Tuning a minibinder against a bacterial DNA-binding protein

The target is a bacterial DNA-binding protein: MKTEKKQYAEAEGLFTWPADEPHLIGGLCKGCNTYFFPKFSEFHKPGCPLEPVEEVLLSRRGKLATYTIQCFPVPSPFPNPEPFVPFAIGIVALPEGIEVIGQLTGVSVEDVKTGIDVELVVEKLYEDKEGNEAMTWKFRPV

The starting minibinder is: GKVLIFIMLKEGPKVVDVDLDIESPEDLEEVLKIGRKHAKENQEEDEPANLYIVFLKYKGEEYVFIVLYDPNAENPEESEARVERIIKKKQ

Predicted complex (target, then binder):
């Protein structure tokens, strides 16, 4: 009997998981009243007094503003799935008035269209050398 | 310090090497302007947006910025989204 695969967040502090309804973990800067992602960013807006920052769970649904098809593995140190398959990565406009980056899933790269409604999911990004699964956020069509 | 920008093209990344010390958010904004310029100059006809990846040092930490930029948006200077991460080093 093989050892059970463990699942872990590929990047900590970016999304709530495990959860029935995951959220991206953003911030609300009370100095400028602007939402931003990630919460820990020191760079969200030039000239902004960052303090105080409130942790917020960002909306789970948005609209796909634009995208690109990534046809080449991303550079080290980022691991890539094996075998590599082209994937869509997009900018998703959220009701909070910000745009966030994320991979698309649940749609083939040939069928991606701007303006579609999408929802946040957490899925495997890759399987590591020990057979454990690194999980990340993605967006799928609603 | 050394800032590396990878413009992610269909056939592979194009590397832009920038010598700039990042000491403030304004310095980061300068790097991102360079990234957008190169991404736009290398825009492939059939791609709505351009992905670029930036490696830099800031306050003693190594950062990576993954940036998707839409040069064709109505307001292109506000038409990018990014996530940054601190790269953990081996001891």
């Amino acid at each position: 009997m093989k050892t059970e695969k463990k699942q872990y967040a590929e990047a900590e502090g970016l999304f709530t998981w495990p959860a029935d309804e995951p959220h991206l973990i953003g911030g609300l800067c009370k100095g400028c009243n602007t939402y931003f992602f990630p919460k820990f960013s020191e760079f969200h807006k030039p000239g902004c007094p960052l303090e105080p920052v409130e942790e917020v769970l960002l909306s789970r649904r948005g609209k796909l503003a634009t995208y690109t098809i990534q046809c080449f593995p991303v550079p080290s140190p980022f691991p890539n799935p094996e075998p590599f398959v082209p994937f869509a990565i997009g900018i998703v406009a959220l009701p909070e008035g910000i745009e966030v980056i994320g991979q698309l899933t649940g749609v083939s790269v040939e069928d991606v269209k701007t303006g579609i409604d999408v929802e946040l999911v957490v899925e495997k990004l890759y399987e590591d050398k020990e057979g454990n699964e690194a999980m990340t956020w993605k967006f799928r069509p609603v | 310090g050394k800032v590396l920008i990878f413009i992610m093209l269909k056939e592979g990344p194009k590397v832009v090497d920038v010598d700039l010390d990042i000491e403030s958010p304004e310095d980061l904004e300068e790097v991102l302007k360079i990234g957008r310029k190169h991404a736009k100059e290398n825009q492939e006809e059939d791609e709505p947006a351009n992905l670029y990846i930036v490696f830099l040092k800031y306050k003693g930490e190594e950062y990576v910025f993954i940036v998707l930029y839409d040069p064709n948006a109505e307001n292109p200077e506000e038409s990018e989204a990014r996530v940054e991460r601190i790269i953990k080093k081996k001891q």

All structures here are computed, and every effect on binding is a judgment drawn from a prediction of the interface, with nothing measured.

The first variant makes three mutations in the binder, M8F, L28W and P48Y, and ranks far worse than the start. Originally, M8 rests against target Q70 and P75, L28 against target F43, and P48 against target Y67. With large aromatics at all three sites, the binder can no longer be placed reliably. Crowding is plausible, but no single mutation can be blamed.

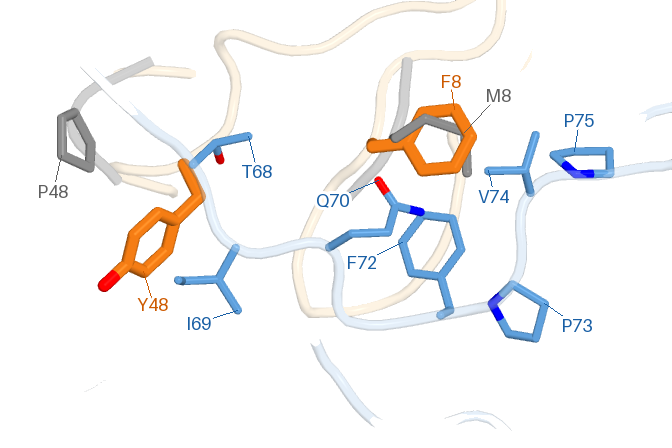
M8F and P48Y near target T68, Q70, F72 and P75, with old side chains in gray, new ones in orange and target residues in blue. In every panel, a dashed line is a polar contact in that particular model; the text follows the consensus of the predictions, so the two can differ.

With D70N, on the binder's fourth strand, predicted affinity rises sharply. Aspartate already touches target T66, and asparagine keeps that contact while adding a hydrogen bond, although binder A49 loses its backbone bond to target Y67. The two side chains are almost the same shape, so this spot may simply prefer a neutral amide to a negative charge. This becomes the working design.

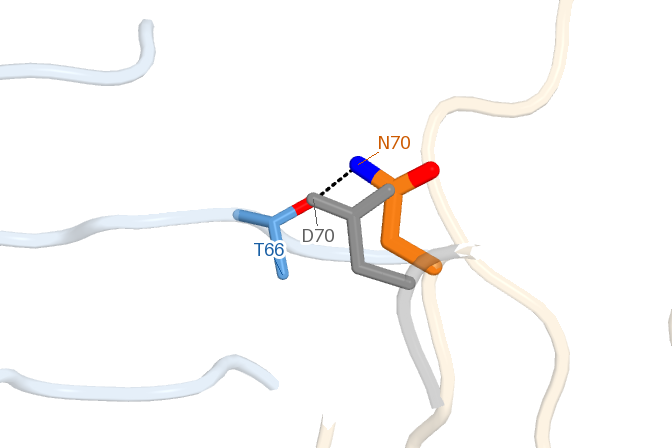
D70N beside target T66.

R82M, on the fifth strand, is expected to reduce affinity. Arginine donates a hydrogen bond to the backbone of target F43. Methionine cannot, and it only grazes target F37 and I101, which seems poor compensation.

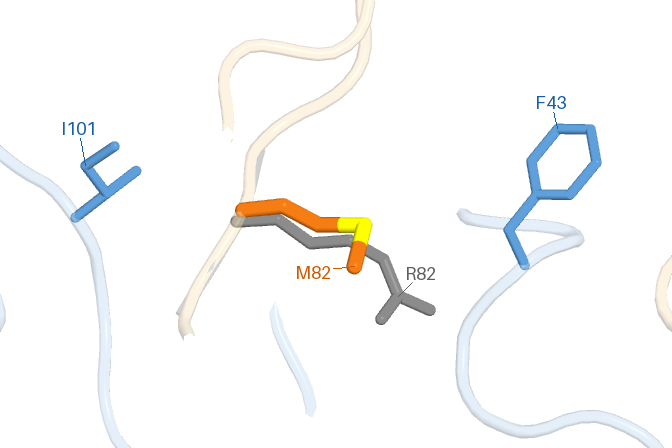
R82M with target F43 and I101.

E29L, in the binder's helix, scores below the working design. Leucine keeps glutamate's contact with target P46 and adds target F43. However, binder Y63 leaves that same ring, and binder E26 and N70 lose their hydrogen bonds to the target. The local gain may cost more elsewhere.

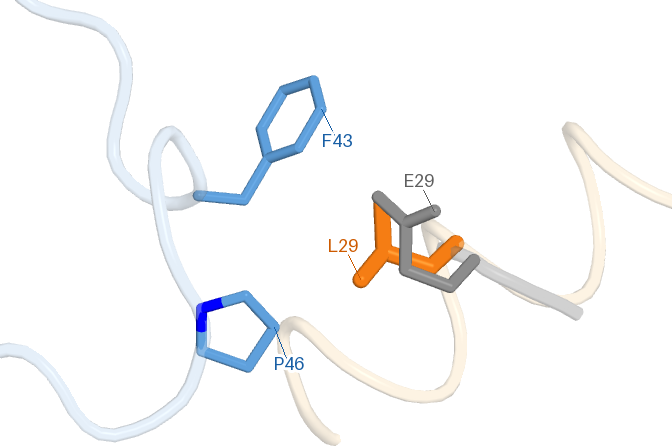
E29L with target F43 and P46.

A turn away along the helix, E26W makes predicted affinity fall steeply. Glutamate hydrogen bonds to the backbone of target G47, whereas the tryptophan variant has no dependable binding geometry. A bulky ring is probably a poor substitute for a hydrogen bond acceptor at this target loop.

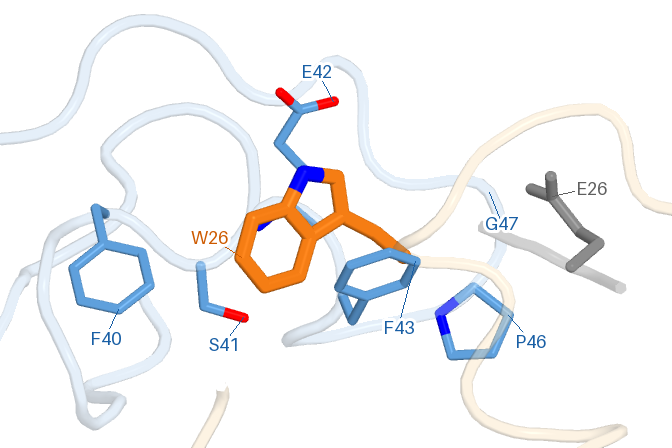
E26W, overlaid on the earlier design's pose, near target F43, P46 and G47.

The combination of F55Q, Y58T and Y63F ranks far worse. In the working design, F55 lies against target P77, both tyrosines touch target F43, and Y58 hydrogen bonds to target E42. The variant gives up two rings and the hydroxyl of a third, and its placement becomes uncertain. Lost aromatic packing is a likely cause, though the mutations are not separated.

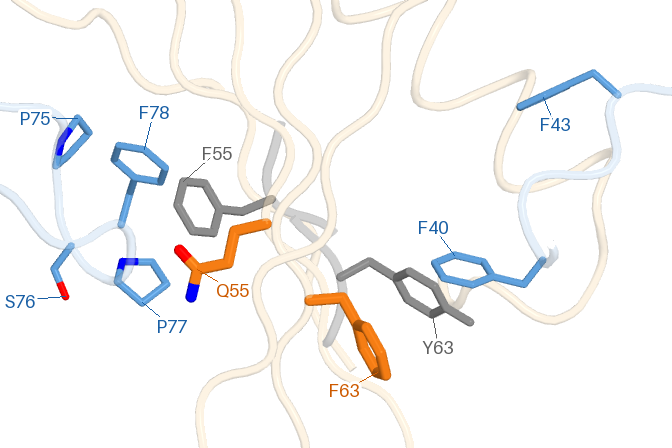
F55Q and Y63F with target F40, F43, P77 and F78.

P48N leaves predicted affinity about the same and is not kept. This loop proline only brushes target T66 and Y67, and asparagine only brushes target T68. Contacts gained and lost elsewhere appear to balance.

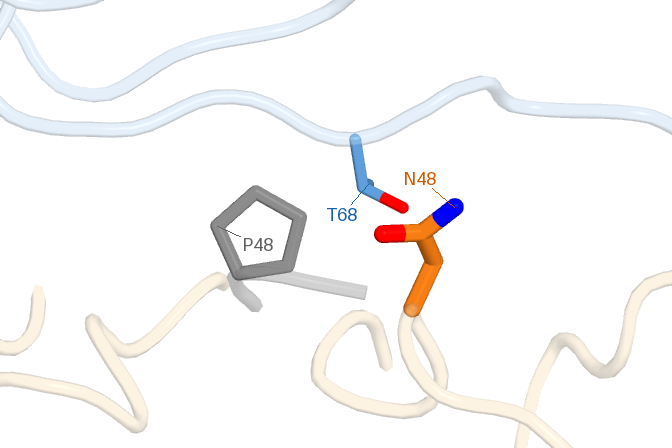
P48N near target T68, with the earlier binder overlaid on the variant's pose.

E84R, on the fifth strand, is expected to reduce affinity greatly. Glutamate fits against target P38, F40 and S41 and hydrogen bonds to the serine. Arginine finds no lasting partner, and distant hydrogen bonds from binder E26 and E47 disappear too. The longer, positive side chain seems to unsettle how the whole binder sits.

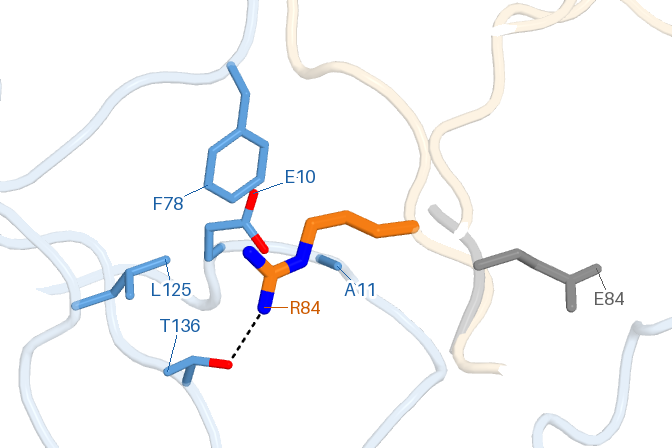
E84R with target E10, A11 and F78, the earlier binder superimposed on the variant's pose.

A variant carrying M8E, I66Y and E84I scores far below the working design. It puts a charge where M8 meets target Q70 and P75, adds bulk where I66 meets target F78, and removes the group that bonds to target S41. Any of these could matter, and the modelled complex is too uncertain to tell.

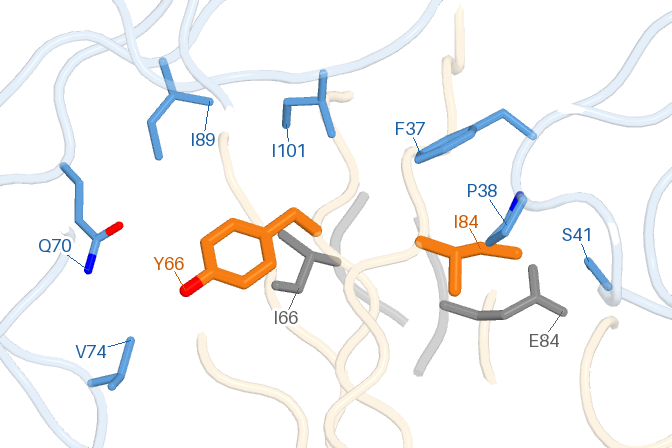
E84I and I66Y among target P38, S41, V74 and I101.

Together, D17E, E47Q and N50V are expected to enhance affinity. In the binder's loop, Q47 keeps glutamate's hydrogen bond to target T68, and also touches target I69 and bonds to its backbone. Binder A49 regains its backbone pairing with target Y67, while binder N70 loses its bond to target T66. Glutamine can donate as well as accept hydrogen bonds, which may suit this strand of the target. Binder positions 17 and 50 make no persistent target contact before or after, but could act indirectly, so the credit stays with the group. All three join D70N in the working design.

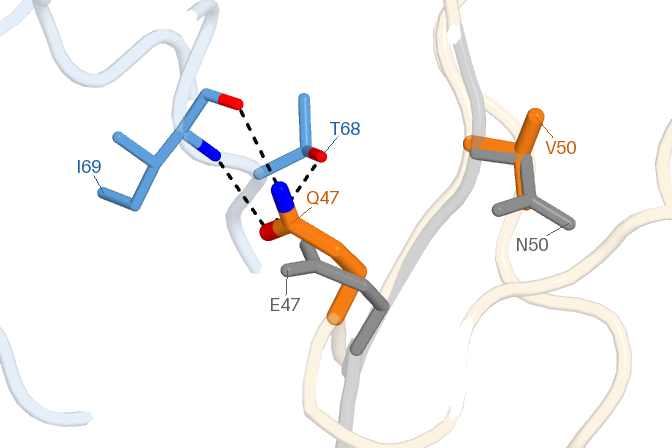
E47Q and N50V with target T68 and I69.

Predicted affinity falls with E11Q, Y63F and F65Y. Binder position 11 skims target F72 either way. Y63 and F65, on the fourth strand, both lean on target F43, and neither replacement holds a target contact. Even moving a hydroxyl between rings may disturb this cluster, although the individual effects are unknown.

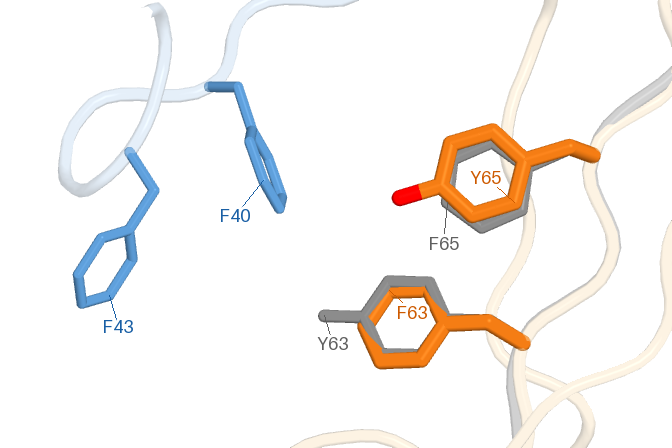
F65Y and Y63F near target F40 and F43.

The variant with Y58N, N70H and R85G ranks far worse. Histidine sits more fully against target T66 than asparagine does and reaches target I91. But N58 loses the tyrosine's contacts with target E42 and F43, and G85 gives up a salt bridge to target E10 and contact with target A11. Those losses plausibly dominate, and glycine may also loosen the fifth strand.

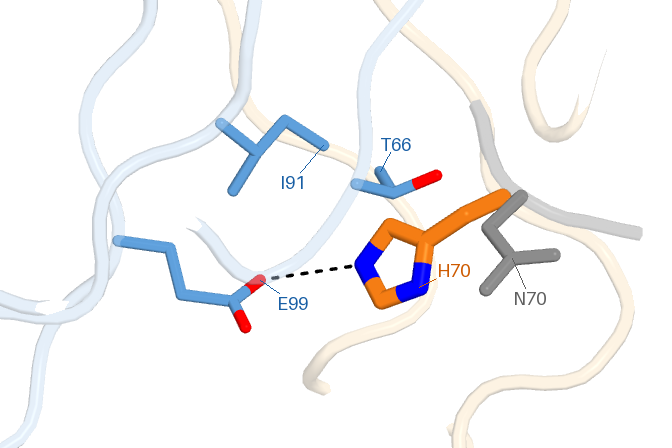
N70H with target T66, I91 and E99.

A49Y brings a large fall in predicted affinity. This loop alanine tucks against target T66 while its backbone hydrogen bonds to target Y67 and T68. With tyrosine, no convincing docked arrangement emerges. Backbone pairing needs a close approach, which probably leaves no room for a ring.

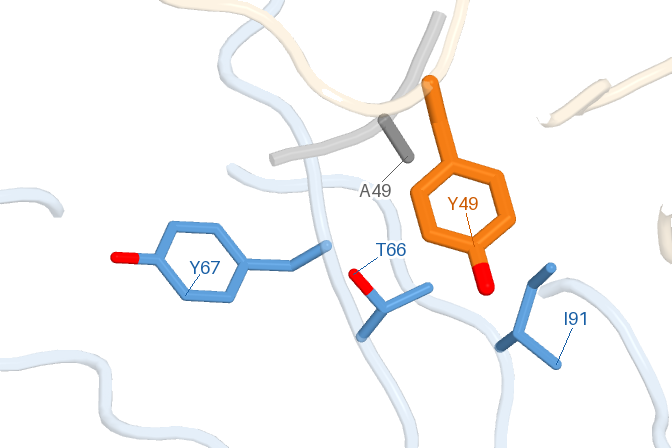
A49Y with target T66, Y67 and I91.

Combining E29L, A49F and E84D scores far below the working design. These positions normally meet target P46, the strand around target Y67, and target S41, respectively, but the variant's contacts cannot be read with confidence. E29L has already ranked worse alone, phenylalanine may crowd the loop, and aspartate may be too short to reach the serine.

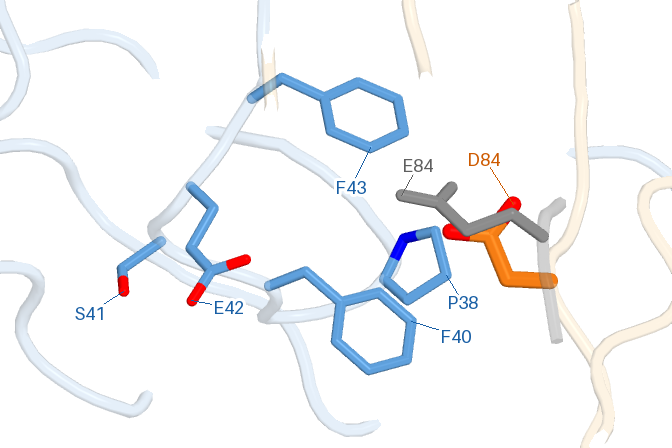
E84D near target P38, F40 and S41.

With Q47S, I66R and I87F, predicted affinity is essentially unchanged. Serine loses glutamine's hydrogen bonds to target T68 and I69. Arginine preserves isoleucine's contact with target F78, perhaps through its hydrocarbon stem, and F87 extends a contact with target P77 to target F78 and P79. Gains may offset losses, and the working design stays as it is.

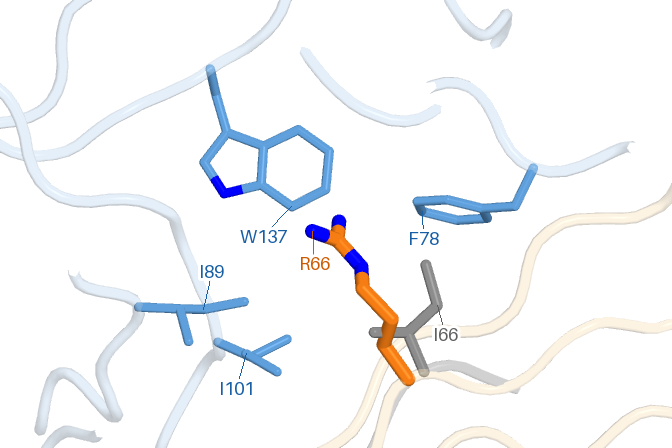
I66R among target F78, I89, I101 and W137.

L9F, L28F and E84R together rank far worse. Binder position 9 still only grazes target F72, and position 28 still meets target F43. R84 trades glutamate's contacts with target P38 and S41 for a salt bridge to target E42, while binder Y58 loses its bond to that residue and binder E26 lets go of target P46 and G47. The result echoes E84R alone and suggests that a new salt bridge need not repay what it displaces.

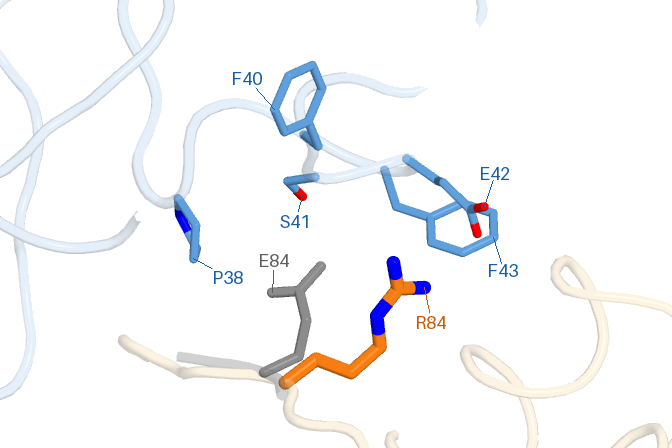
E84R with target P38, S41 and E42.

Q47E, P48N and N70D are expected to reduce affinity substantially. N48 gains a hydrogen bond to the backbone of target I69, and D70 touches target T66, but E47 loses glamutine's hold on target T68 and I69. Binder A49 also stops pairing with target Y67. Restoring both acids fits the idea that this region prefers amides, although P48N could contribute.

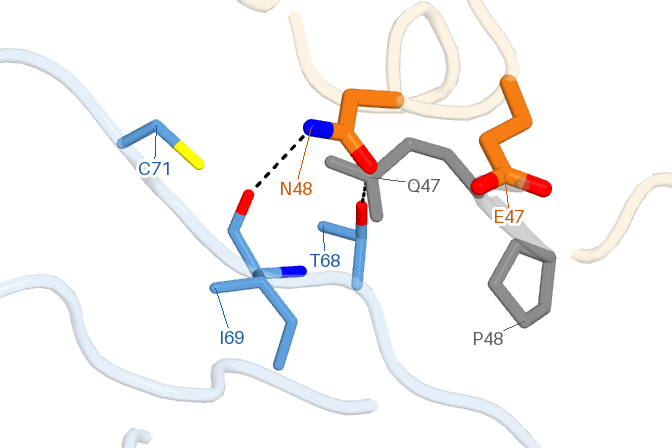
P48N and Q47E near target T68, I69 and C71, with the earlier binder overlaid on the variant's pose.

The best design overall carries D17E, E47Q, N50V and D70N. It ranks far better than the start, and its interface is predicted with confidence: GKVLIFIMLKEGPKVVEVDLDIESPEDLEEVLKIGRKHAKENQEEDQPAVLYIVFLKYKGEEYVFIVLYNPNAENPEESEARVERIIKKKQ

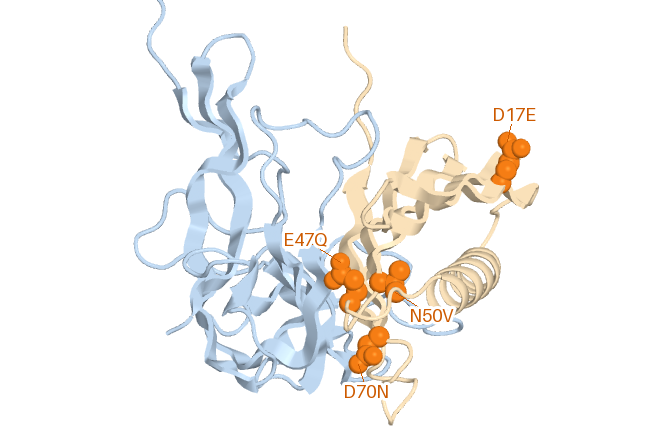
The final complex, with the target in pale blue, the binder in pale orange and side chains that differ from the start as orange spheres.

Along the target strand from T66 to I69, the predictions favor a close approach with neutral side chains. That means a small alanine at binder position 49, asparagine at 70 and, less certainly, glutamine at 47. The target's nonpolar patches are met by hydrophobic partners: binder L28, Y58, Y63 and F65 surround target F43, while binder F6, M8, I53, F55 and I66 cover the target loop from V74 to F78. Binder L68, A81 and V83 gather around target I101, though no variant tests them.

The predictions also favor keeping particular polar partners: binder E26 for the backbone of target G47, binder R82 for the backbone of target F43, binder E84 for target S41, and probably binder R85 for target E10. They argue against large rings at binder positions 26 and 49, aspartate at 70, arginine at 84, and trading an established hydrogen bond for a little more hydrophobic contact.